# Mutating a nanobody against a Halanaerobium protein

Our target was a putative inosine-5'-monophosphate dehydrogenase from Halanaerobium.

Target sequence: MKVKEIMTKDPITIDIKSDVKEATRLLSYHNIGRLLVVKDKKLIGIVTDGDLMIEHERETPIKDFMSENLILINKNQTIKEAAQIMAEHQISGLPVVNDKKNLVGIITVEDIIYRYLAKK

Starting nanobody, numbered sequentially rather than by an antibody scheme: QVQLVETGGGLVQAGGSLRLSCVASGGTSGIYVVGWFRQAPGKERDFVAGINLGTGRTYYQDSVKGRFTISRDNAKNTVYLQMNSLKPEDTAVYYCKAFVDTGRAFGPSIVVWGRGTLVTVSS

Structure prediction before any mutation:
């Protein structure tokens, strides 16, 4: 079974041209701690609620402090591969990309438990 | 669970120096951002300085730039605030705050505060 079959589509994102003000708004509005940064649909980075604690200038571009070292998975990889990456890095969610590195979803431990293991 | 303990506060003359320590214990591997805050009597708790432990990126409140330096010793799970050229206006209880990444599904970081350490700067 492939990641694309159980992943959550339409992940919450922020454009690379955005700033601290917009990132803060999105994190608060959606009650999340991480934003996936995109440029023309390509996944290029991540910003966190912790980053925004130290970035006090509201107009600071997110590209100035975003993390570019991403742990991700391709939509055509297997659920086992997703679980192995999650275990290796001690994380419970991965951004999902296609072959062009466009962001197409997220896969979580909850997706694996409820959409794969519980229905198996 | 992460616990934070601040040390190094005390009484110091204006122009003097102090070094505060924020020592983390418990499940510390997820700590990725640490900040120092201060609260003077009758005032709100204000940001002083912060550090991203992964990238080394720092930020300082304008009133402390050039006088205060935030740094870390990862082997000791400790973040420091070196405070030089202290002024009576720096008198406050100083708190450290940590953001902890649990790895959970893009949810909010866990936020932990220390109990605080008093810094008194006499004129």
């Amino acid at each position: 079974m492939k990641v694309k079959e159980i992943m959550t589509k339409d992940p919450i994102t922020i454009d690379i041209k955005s700033d601290v003000k917009e990132a803060t708004r999105l994190l608060s509005y959606h009650n999340i701690g991480r934003l996936l940064v995109v440029k023309d649909k390509k996944l290029i980075g991540i910003v966190t609620d912790g980053d925004l604690m130290i970035e006090h200038e509201r107009e600071t571009p997110i590209k100035d402090f975003m993390s570019e070292n991403l742990i991700l998975i391709n939509k055509n990889q297997t659920i086992k591969e997703a679980a192995q990456i999650m275990a290796e890095h001690q994380i419970s969610g991965l951004p999902v990309v296609n072959d062009k590195k466009n962001l197409v979803g997220i896969i979580t431990v909850e997706d694996i438990i409820y959409r794969y293991l519980a229905k198996k | 669970q992460v616990q934070l303990v601040e040390t190094g506060g005390g009484l110091v003359q204006a122009g003097g120096s102090l070094r505060l320590s924020c020592v983390a214990s418990g499940g510390t591997s997820g700590i990725y951002v640490v900040g120092w805050f201060r609260q003077a009597p009758g005032k709100e708790r204000d940001f002083v300085a912060g550090i991203n432990l992964g990238t080394g990126r720092t930020y300082y409140q304008d009133s402390v730039k050039g006088r205060f330096t935030i740094s870390r010793d990862n082997a000791k799970n400790t973040v420091y605030l070196q405070m030089n050229s202290l002024k009576p206006e720096d008198t406050a209880v100083y708190y450290c705050k940590a953001f902890v990444d649990t790895g959970r599904a893009f949810g909010p970081s866990i936020v932990v505060w220390g109990r605080g350490t008093l810094v008194t700067v006499s004129s």

Every verdict on binding, like every structure, came from prediction rather than measurement.

## Step 1: Tyr32Asn, Arg57Lys and Phe99Asn

Carrying Tyr32Asn, Arg57Lys and Phe99Asn, the binder was predicted to bind less well than the starting design, our baseline. In CDR1, Tyr32 had hydrogen-bonded to target Thr48, Asp49 and the Gly50 backbone, whereas asparagine held nothing steadily. In CDR2, Lys57 traded a salt bridge with target Glu55 for a hydrogen bond to the Asp64 backbone. In CDR3, Phe99 had covered target Asp49, Gly50 and Met53, but asparagine reached only Gly50. Any of these losses could have mattered, and the baseline stayed.

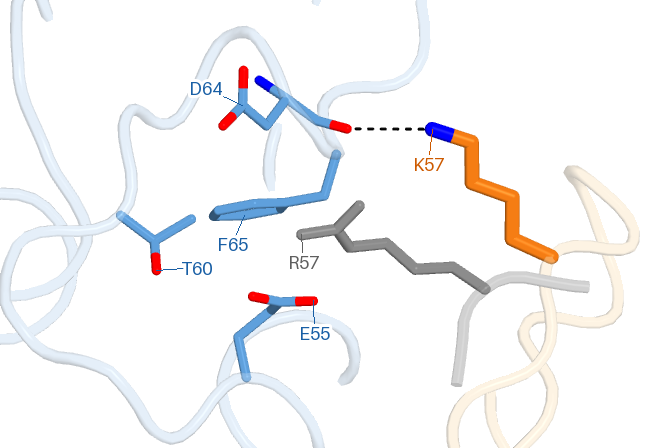
Arg57Lys is shown near target Glu55, Asp64 and Phe65, with the old side chain gray, the new one orange and target residues blue. Each close-up shows one of several predicted models, with close polar atoms joined by dashes; a bond that most other predictions lack is treated as absent in the text.

## Step 2: Phe99Asn, Arg104Ser and Ala105Val

With Phe99Asn, Arg104Ser and Ala105Val, all in CDR3, the modelled binder appeared to bind far less tightly. In the baseline, Arg104 only grazed target Ser92, while Ala105 hydrogen-bonded to that serine through its backbone and rested against target Thr108. The variant could not be placed reliably, so no new contacts told us which mutation was responsible. It was dropped.

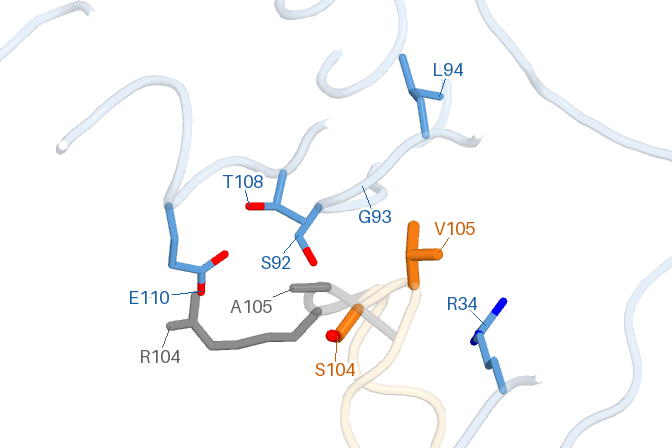
Ala105Val and Arg104Ser are shown with target Ser92, Gly93, Leu94 and Thr108.

## Step 3: Tyr59Ile, Arg104Leu and Ser109Gln

Following Tyr59Ile, Arg104Leu and Ser109Gln, the complex showed severely impaired predicted binding, and the baseline stood. Tyr59 in CDR2 had lain along target Ile54, His56 and Glu57. Ser109 in CDR3 had hydrogen-bonded to target Asp49 through both backbone and side chain. Glutamine may have been too long for that arrangement, though there was no trustworthy structure to check.

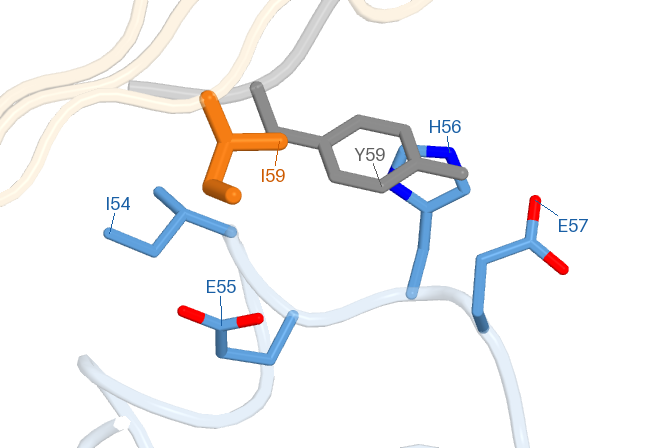
Tyr59Ile is shown beside target Ile54, Glu55, His56 and Glu57.

## Step 4: Gly35Pro and Ser109Phe

Carrying Gly35Pro and Ser109Phe, the binder fell far below the baseline in computed binding and was discarded. Binder Gly35 had only brushed target Met53, but proline restricts the backbone and might have strained the nanobody itself. Phenylalanine, meanwhile, put a bulky ring where a small hydroxyl had met target Asp49. The variant's placement was too uncertain to test either idea.

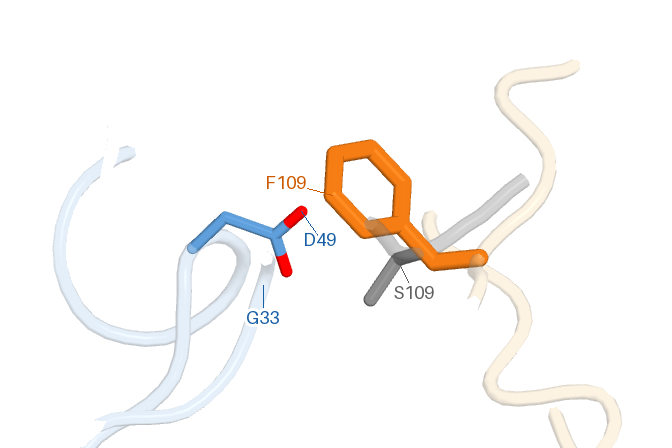
Ser109Phe, laid onto the earlier design's pose, is shown with target Gly33 and Asp49.

## Step 5: Ala105Val and Pro108Arg

With Ala105Val and Pro108Arg, the binder was predicted to bind more tightly, and this became the baseline. Val105 exchanged alanine's contacts for a hydrophobic seat on target Leu36, Gly93 and Leu94. Further along CDR3, Pro108 had touched only target Ile32, whereas arginine stretched across Asn31, Ile32 and Gly33 and hydrogen-bonded to Asn31. Binder Phe106 also gained target Pro11 and Ile12.

The loop seemed to fit more snugly, though neither mutation could be credited alone. Remember that the same valine had been part of a heavy loss in step 2: a failed combination did not condemn all its members.

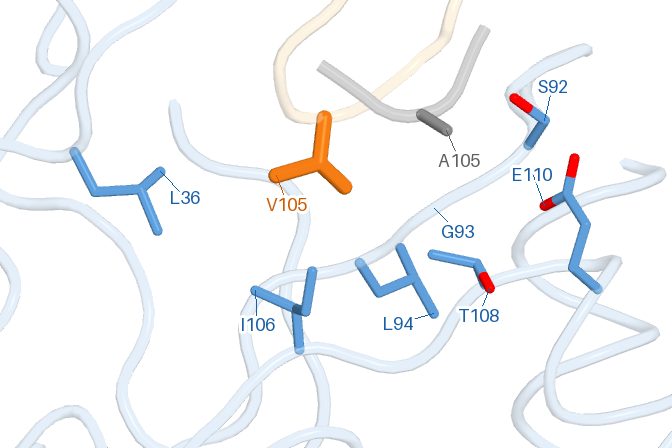
Ala105Val is shown among target Leu36, Ser92, Gly93, Leu94 and Thr108.

## Step 6: Val33Ala and Phe99Asn

Following Val33Ala and Phe99Asn, the modelled complex showed greatly impaired binding, and neither mutation was kept. Val33 in CDR1 had sat against target Gly50 and Ile54, while alanine hardly reached the surface. Binder Asn99 found a hydrogen bond to target Asp49 but gave up the ring's packing. The nanobody shifted, and its Tyr32 lost its hydrogen bonds to target Thr48 and Gly50. The new polar bond apparently could not replace the nonpolar cover.

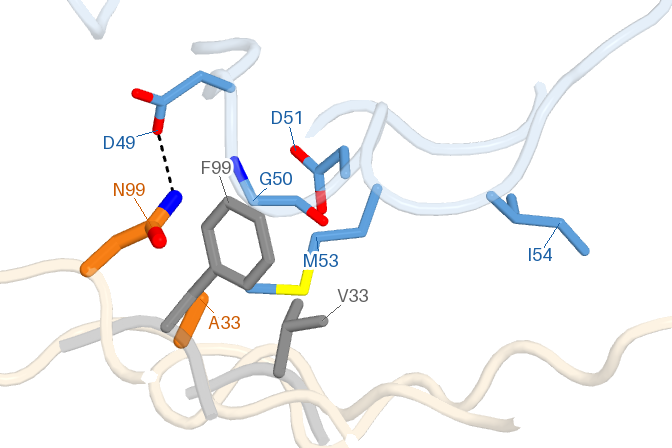
Phe99Asn and Val33Ala are shown with target Asp49, Gly50, Met53 and Ile54.

## Step 7: Phe99Val and Phe106Trp

Carrying Phe99Val and Phe106Trp, the binder was expected to bind much more weakly than the baseline, which remained. Val99 still met target Gly50 and Met53, but no longer Asp49. Trp106 kept most of phenylalanine's hydrophobic partners and the backbone bond to target Gly33, yet lost target Leu36. Both replacements were hydrophobic, which suggested that shape also mattered at one or both sites.

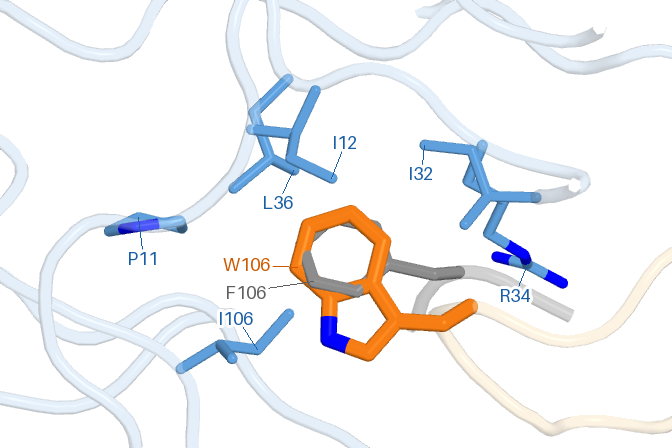
Phe106Trp is shown among target Pro11, Ile12, Ile32, Leu36 and Ile106.

## Step 8: Asp101Glu and Gly103Tyr

With Asp101Glu and Gly103Tyr in CDR3, the binder appeared in the prediction to bind less tightly and was set aside. Glu101 preserved the salt bridge to target Arg34. Tyr103 kept the backbone bonds to target Ser92 and added contact with Ile91. Binder Val105 slipped off target Leu94, but otherwise the contacts offered little explanation.

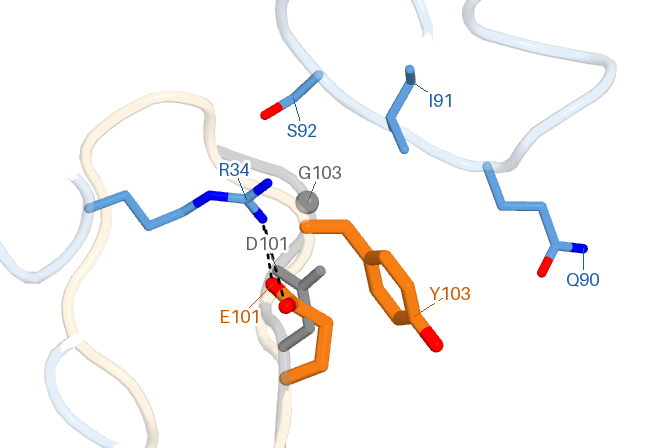
Gly103Tyr and Asp101Glu are shown with target Arg34, Gln90, Ile91 and Ser92.

## Step 9: Ser29Thr and Arg57Gln

Following Ser29Thr and Arg57Gln, the complex showed a steep fall in predicted binding, leaving the baseline in place. Ser29 in CDR1 had merely skimmed target Gln90, while Arg57 had engaged target Glu55, Asp64 and Phe65. Losing the arginine's contacts seemed the likelier cause, but no dependable binding arrangement emerged to confirm it.

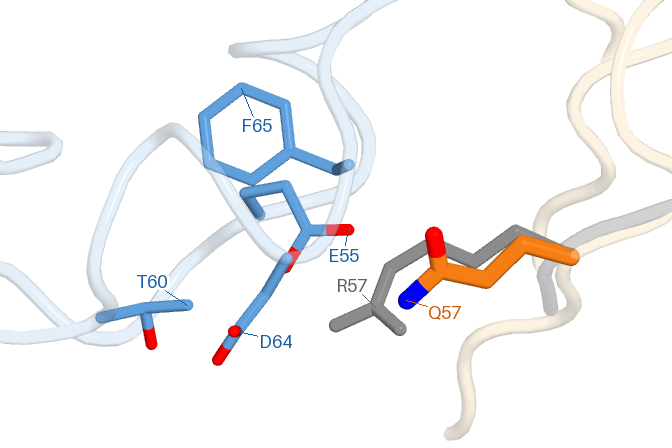
Arg57Gln, laid onto the earlier design's pose, is shown with target Glu55, Asp64 and Phe65.

## Step 10: Ile51Val, Phe99Trp and Ser109Val

Carrying Ile51Val, Phe99Trp and Ser109Val, the binder was heavily impaired in computed binding and went no further. Ile51 in CDR2 had scarcely met target Ile54. Tryptophan may have crowded the surface around target Gly50, and Val109 lacked the hydroxyl that had bonded to target Asp49. Without a reliable model of this complex, those remained guesses.

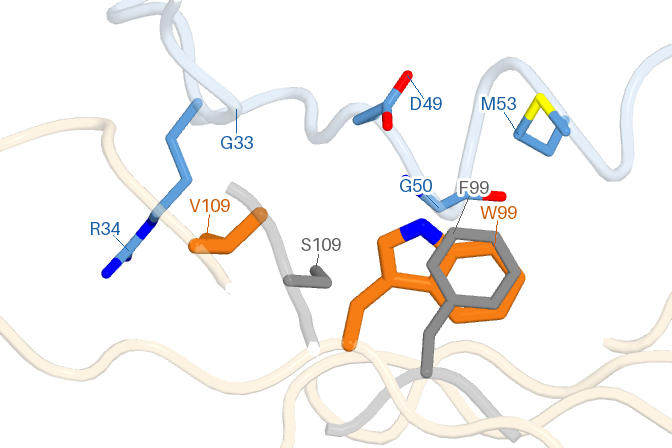
Phe99Trp and Ser109Val are shown with target Gly33, Asp49, Gly50 and Met53.

## Step 11: Arg57Gln and Gly103Asp

With Arg57Gln and Gly103Asp, the binder was predicted to bind far less tightly, so the baseline held. Gln57 made only glancing contact with target Glu55, losing the salt bridge and the hold on Asp64 and Phe65. Asp103 kept the backbone bonds to target Ser92 and leaned on Ile91. Glutamine at 57 had now featured in two large losses, which was suggestive, although it was never tested alone.

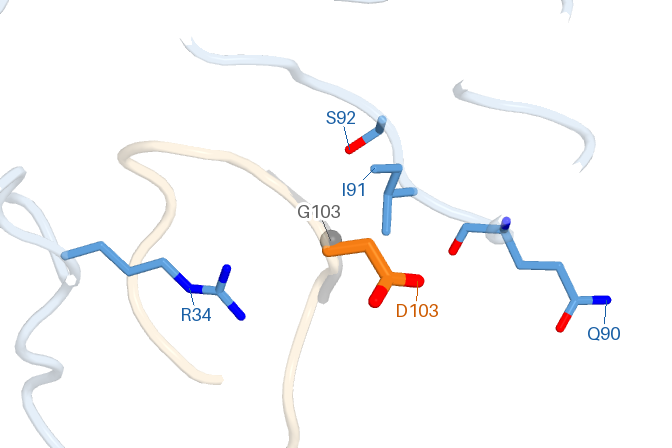
Gly103Asp is shown near target Arg34, Gln90, Ile91 and Ser92.

## Step 12: Ile51Met and Phe99Met

Following Ile51Met and Phe99Met, the complex showed much poorer computed binding, and both mutations were rejected. Met51 had no lasting target contact, and Met99 touched the same three residues as phenylalanine. Target Ile54 lost binder Val33 but gained binder Phe47. These contacts did not explain so large a drop; perhaps a flexible chain was a poor substitute for a flat, rigid ring.

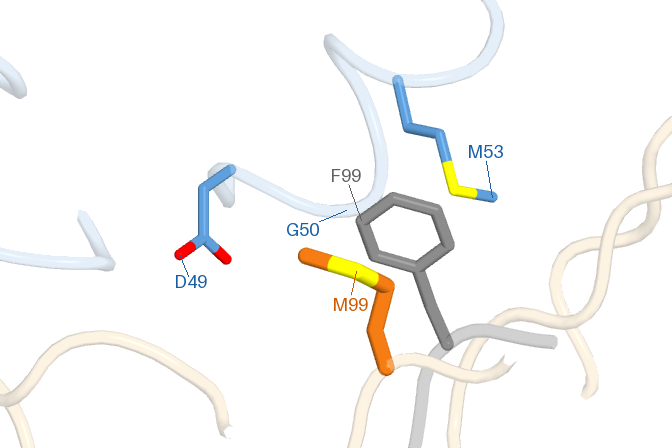
Phe99Met is shown with target Asp49, Gly50 and Met53.

## Step 13: Tyr32Glu, Arg57His and Asp101Arg

Carrying Tyr32Glu, Arg57His and Asp101Arg, the binder improved on the baseline in predicted binding and replaced it. Here the salt bridge to target Arg34 changed hands. Glu32 gave up tyrosine's contacts and took over the bridge from position 101, where the new arginine only grazed the target. His57 lost arginine's salt bridge but hydrogen-bonded to target Glu55 and still lay against Phe65, as glutamine had not. Binder Gly103 also gained a backbone bond to target Gly93. The two charge changes plausibly worked as a pair, but no mutation was isolated.

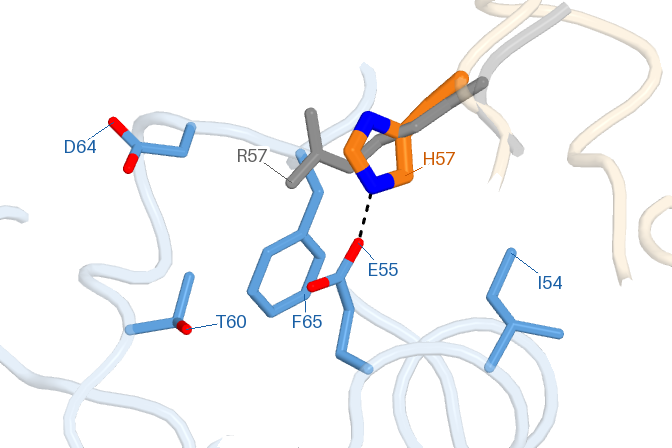
Arg57His is shown with target Glu55, Asp64 and Phe65.

## Step 14: Tyr59Met and Arg108Lys

With Tyr59Met and Arg108Lys, the modelled binder appeared to bind more tightly, giving us a new baseline. Met59 rested on target Ile54 and His56, just as tyrosine had, so an aromatic ring seemed unnecessary there. Lys108 kept the hydrogen bond to target Asn31 and ran along Asn31, Ile32 and Gly33. The contacts changed too little to account for the gain.

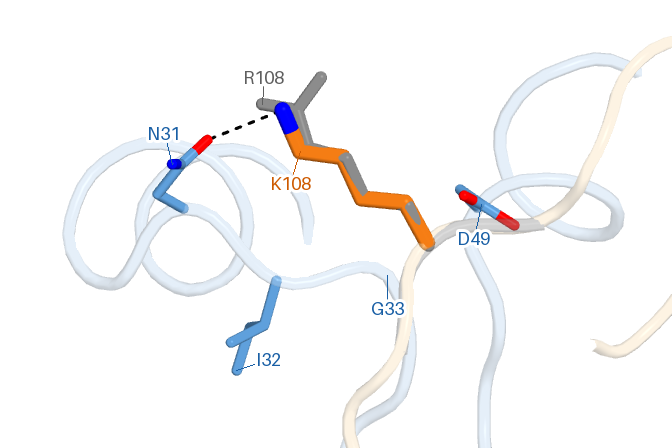
Arg108Lys is shown beside target Asn31, Ile32 and Gly33.

## Step 15: Phe99Thr, Arg101Ile and Phe106Gly

Following Phe99Thr, Arg101Ile and Phe106Gly, the complex showed sharply impaired predicted binding, and the baseline was retained. Gly106 kept the backbone bond to target Gly33 but vacated the pocket formed by Pro11, Ile12, Ile32, Leu36 and Ile106. Thr99 lost target Asp49, while position 101 stayed peripheral. Binder Glu32 also came close to Asp49, a like charge. The emptied pocket was probably costly, though it was not the only suspect.

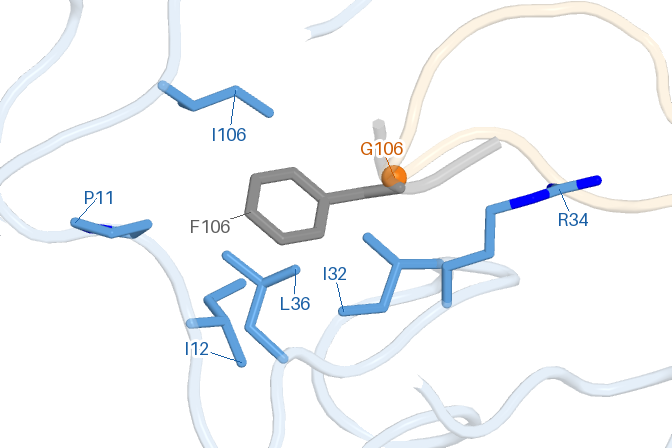
Phe106Gly is shown among target Pro11, Ile12, Ile32, Leu36 and Ile106.

## The resulting design

The best design came from step 14 and was predicted to bind far better than the start, with a confidently modelled interface. Its net mutations were Tyr32Glu, Arg57His, Tyr59Met, Asp101Arg, Ala105Val and Pro108Lys.

Final sequence: QVQLVETGGGLVQAGGSLRLSCVASGGTSGIEVVGWFRQAPGKERDFVAGINLGTGHTMYQDSVKGRFTISRDNAKNTVYLQMNSLKPEDTAVYYCKAFVRTGRVFGKSIVVWGRGTLVTVSS

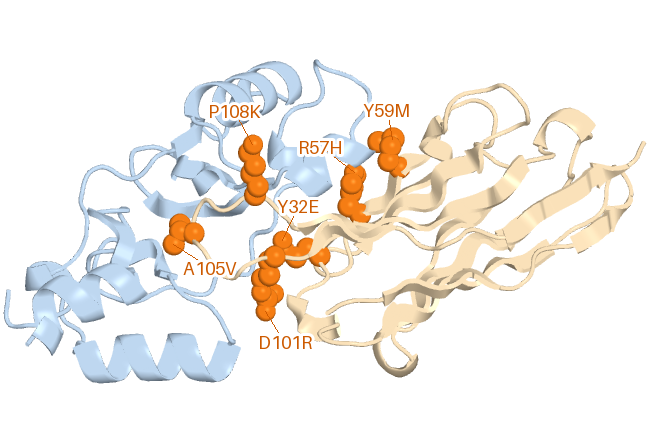
The whole final complex is shown with the target pale blue, the binder pale orange and side chains that differ from the start as orange spheres.

## What this target wanted

The predictions favored a closely fitted CDR3: Phe99 over the target helix at Asp49, Gly50 and Met53, and Val105 and Phe106 on the hydrophobic surface around target Leu36 and Ile106. Around these, they favored a long, positive side chain at 108 reaching target Asn31, and a small hydroxyl at 109 for target Asp49. The best design also paired its Gly103 backbone with target Ser92 and Gly93, and its Arg104 with target Glu110.

Elsewhere, they favored an acidic partner for target Arg34, supplied in the end by Glu32, and a residue at 57, such as histidine or arginine, that engaged both target Glu55 and Phe65. The binder's nonpolar Val33 and Met59, with framework Phe37 and Phe47, together covered target Met53 and Ile54.

Every variant that replaced Phe99, Phe106 or Ser109, added a side chain at 103, or put glutamine or lysine at 57 lost predicted binding. Those mutations always came with others, so the blame was shared, but they were the changes the predictions argued against.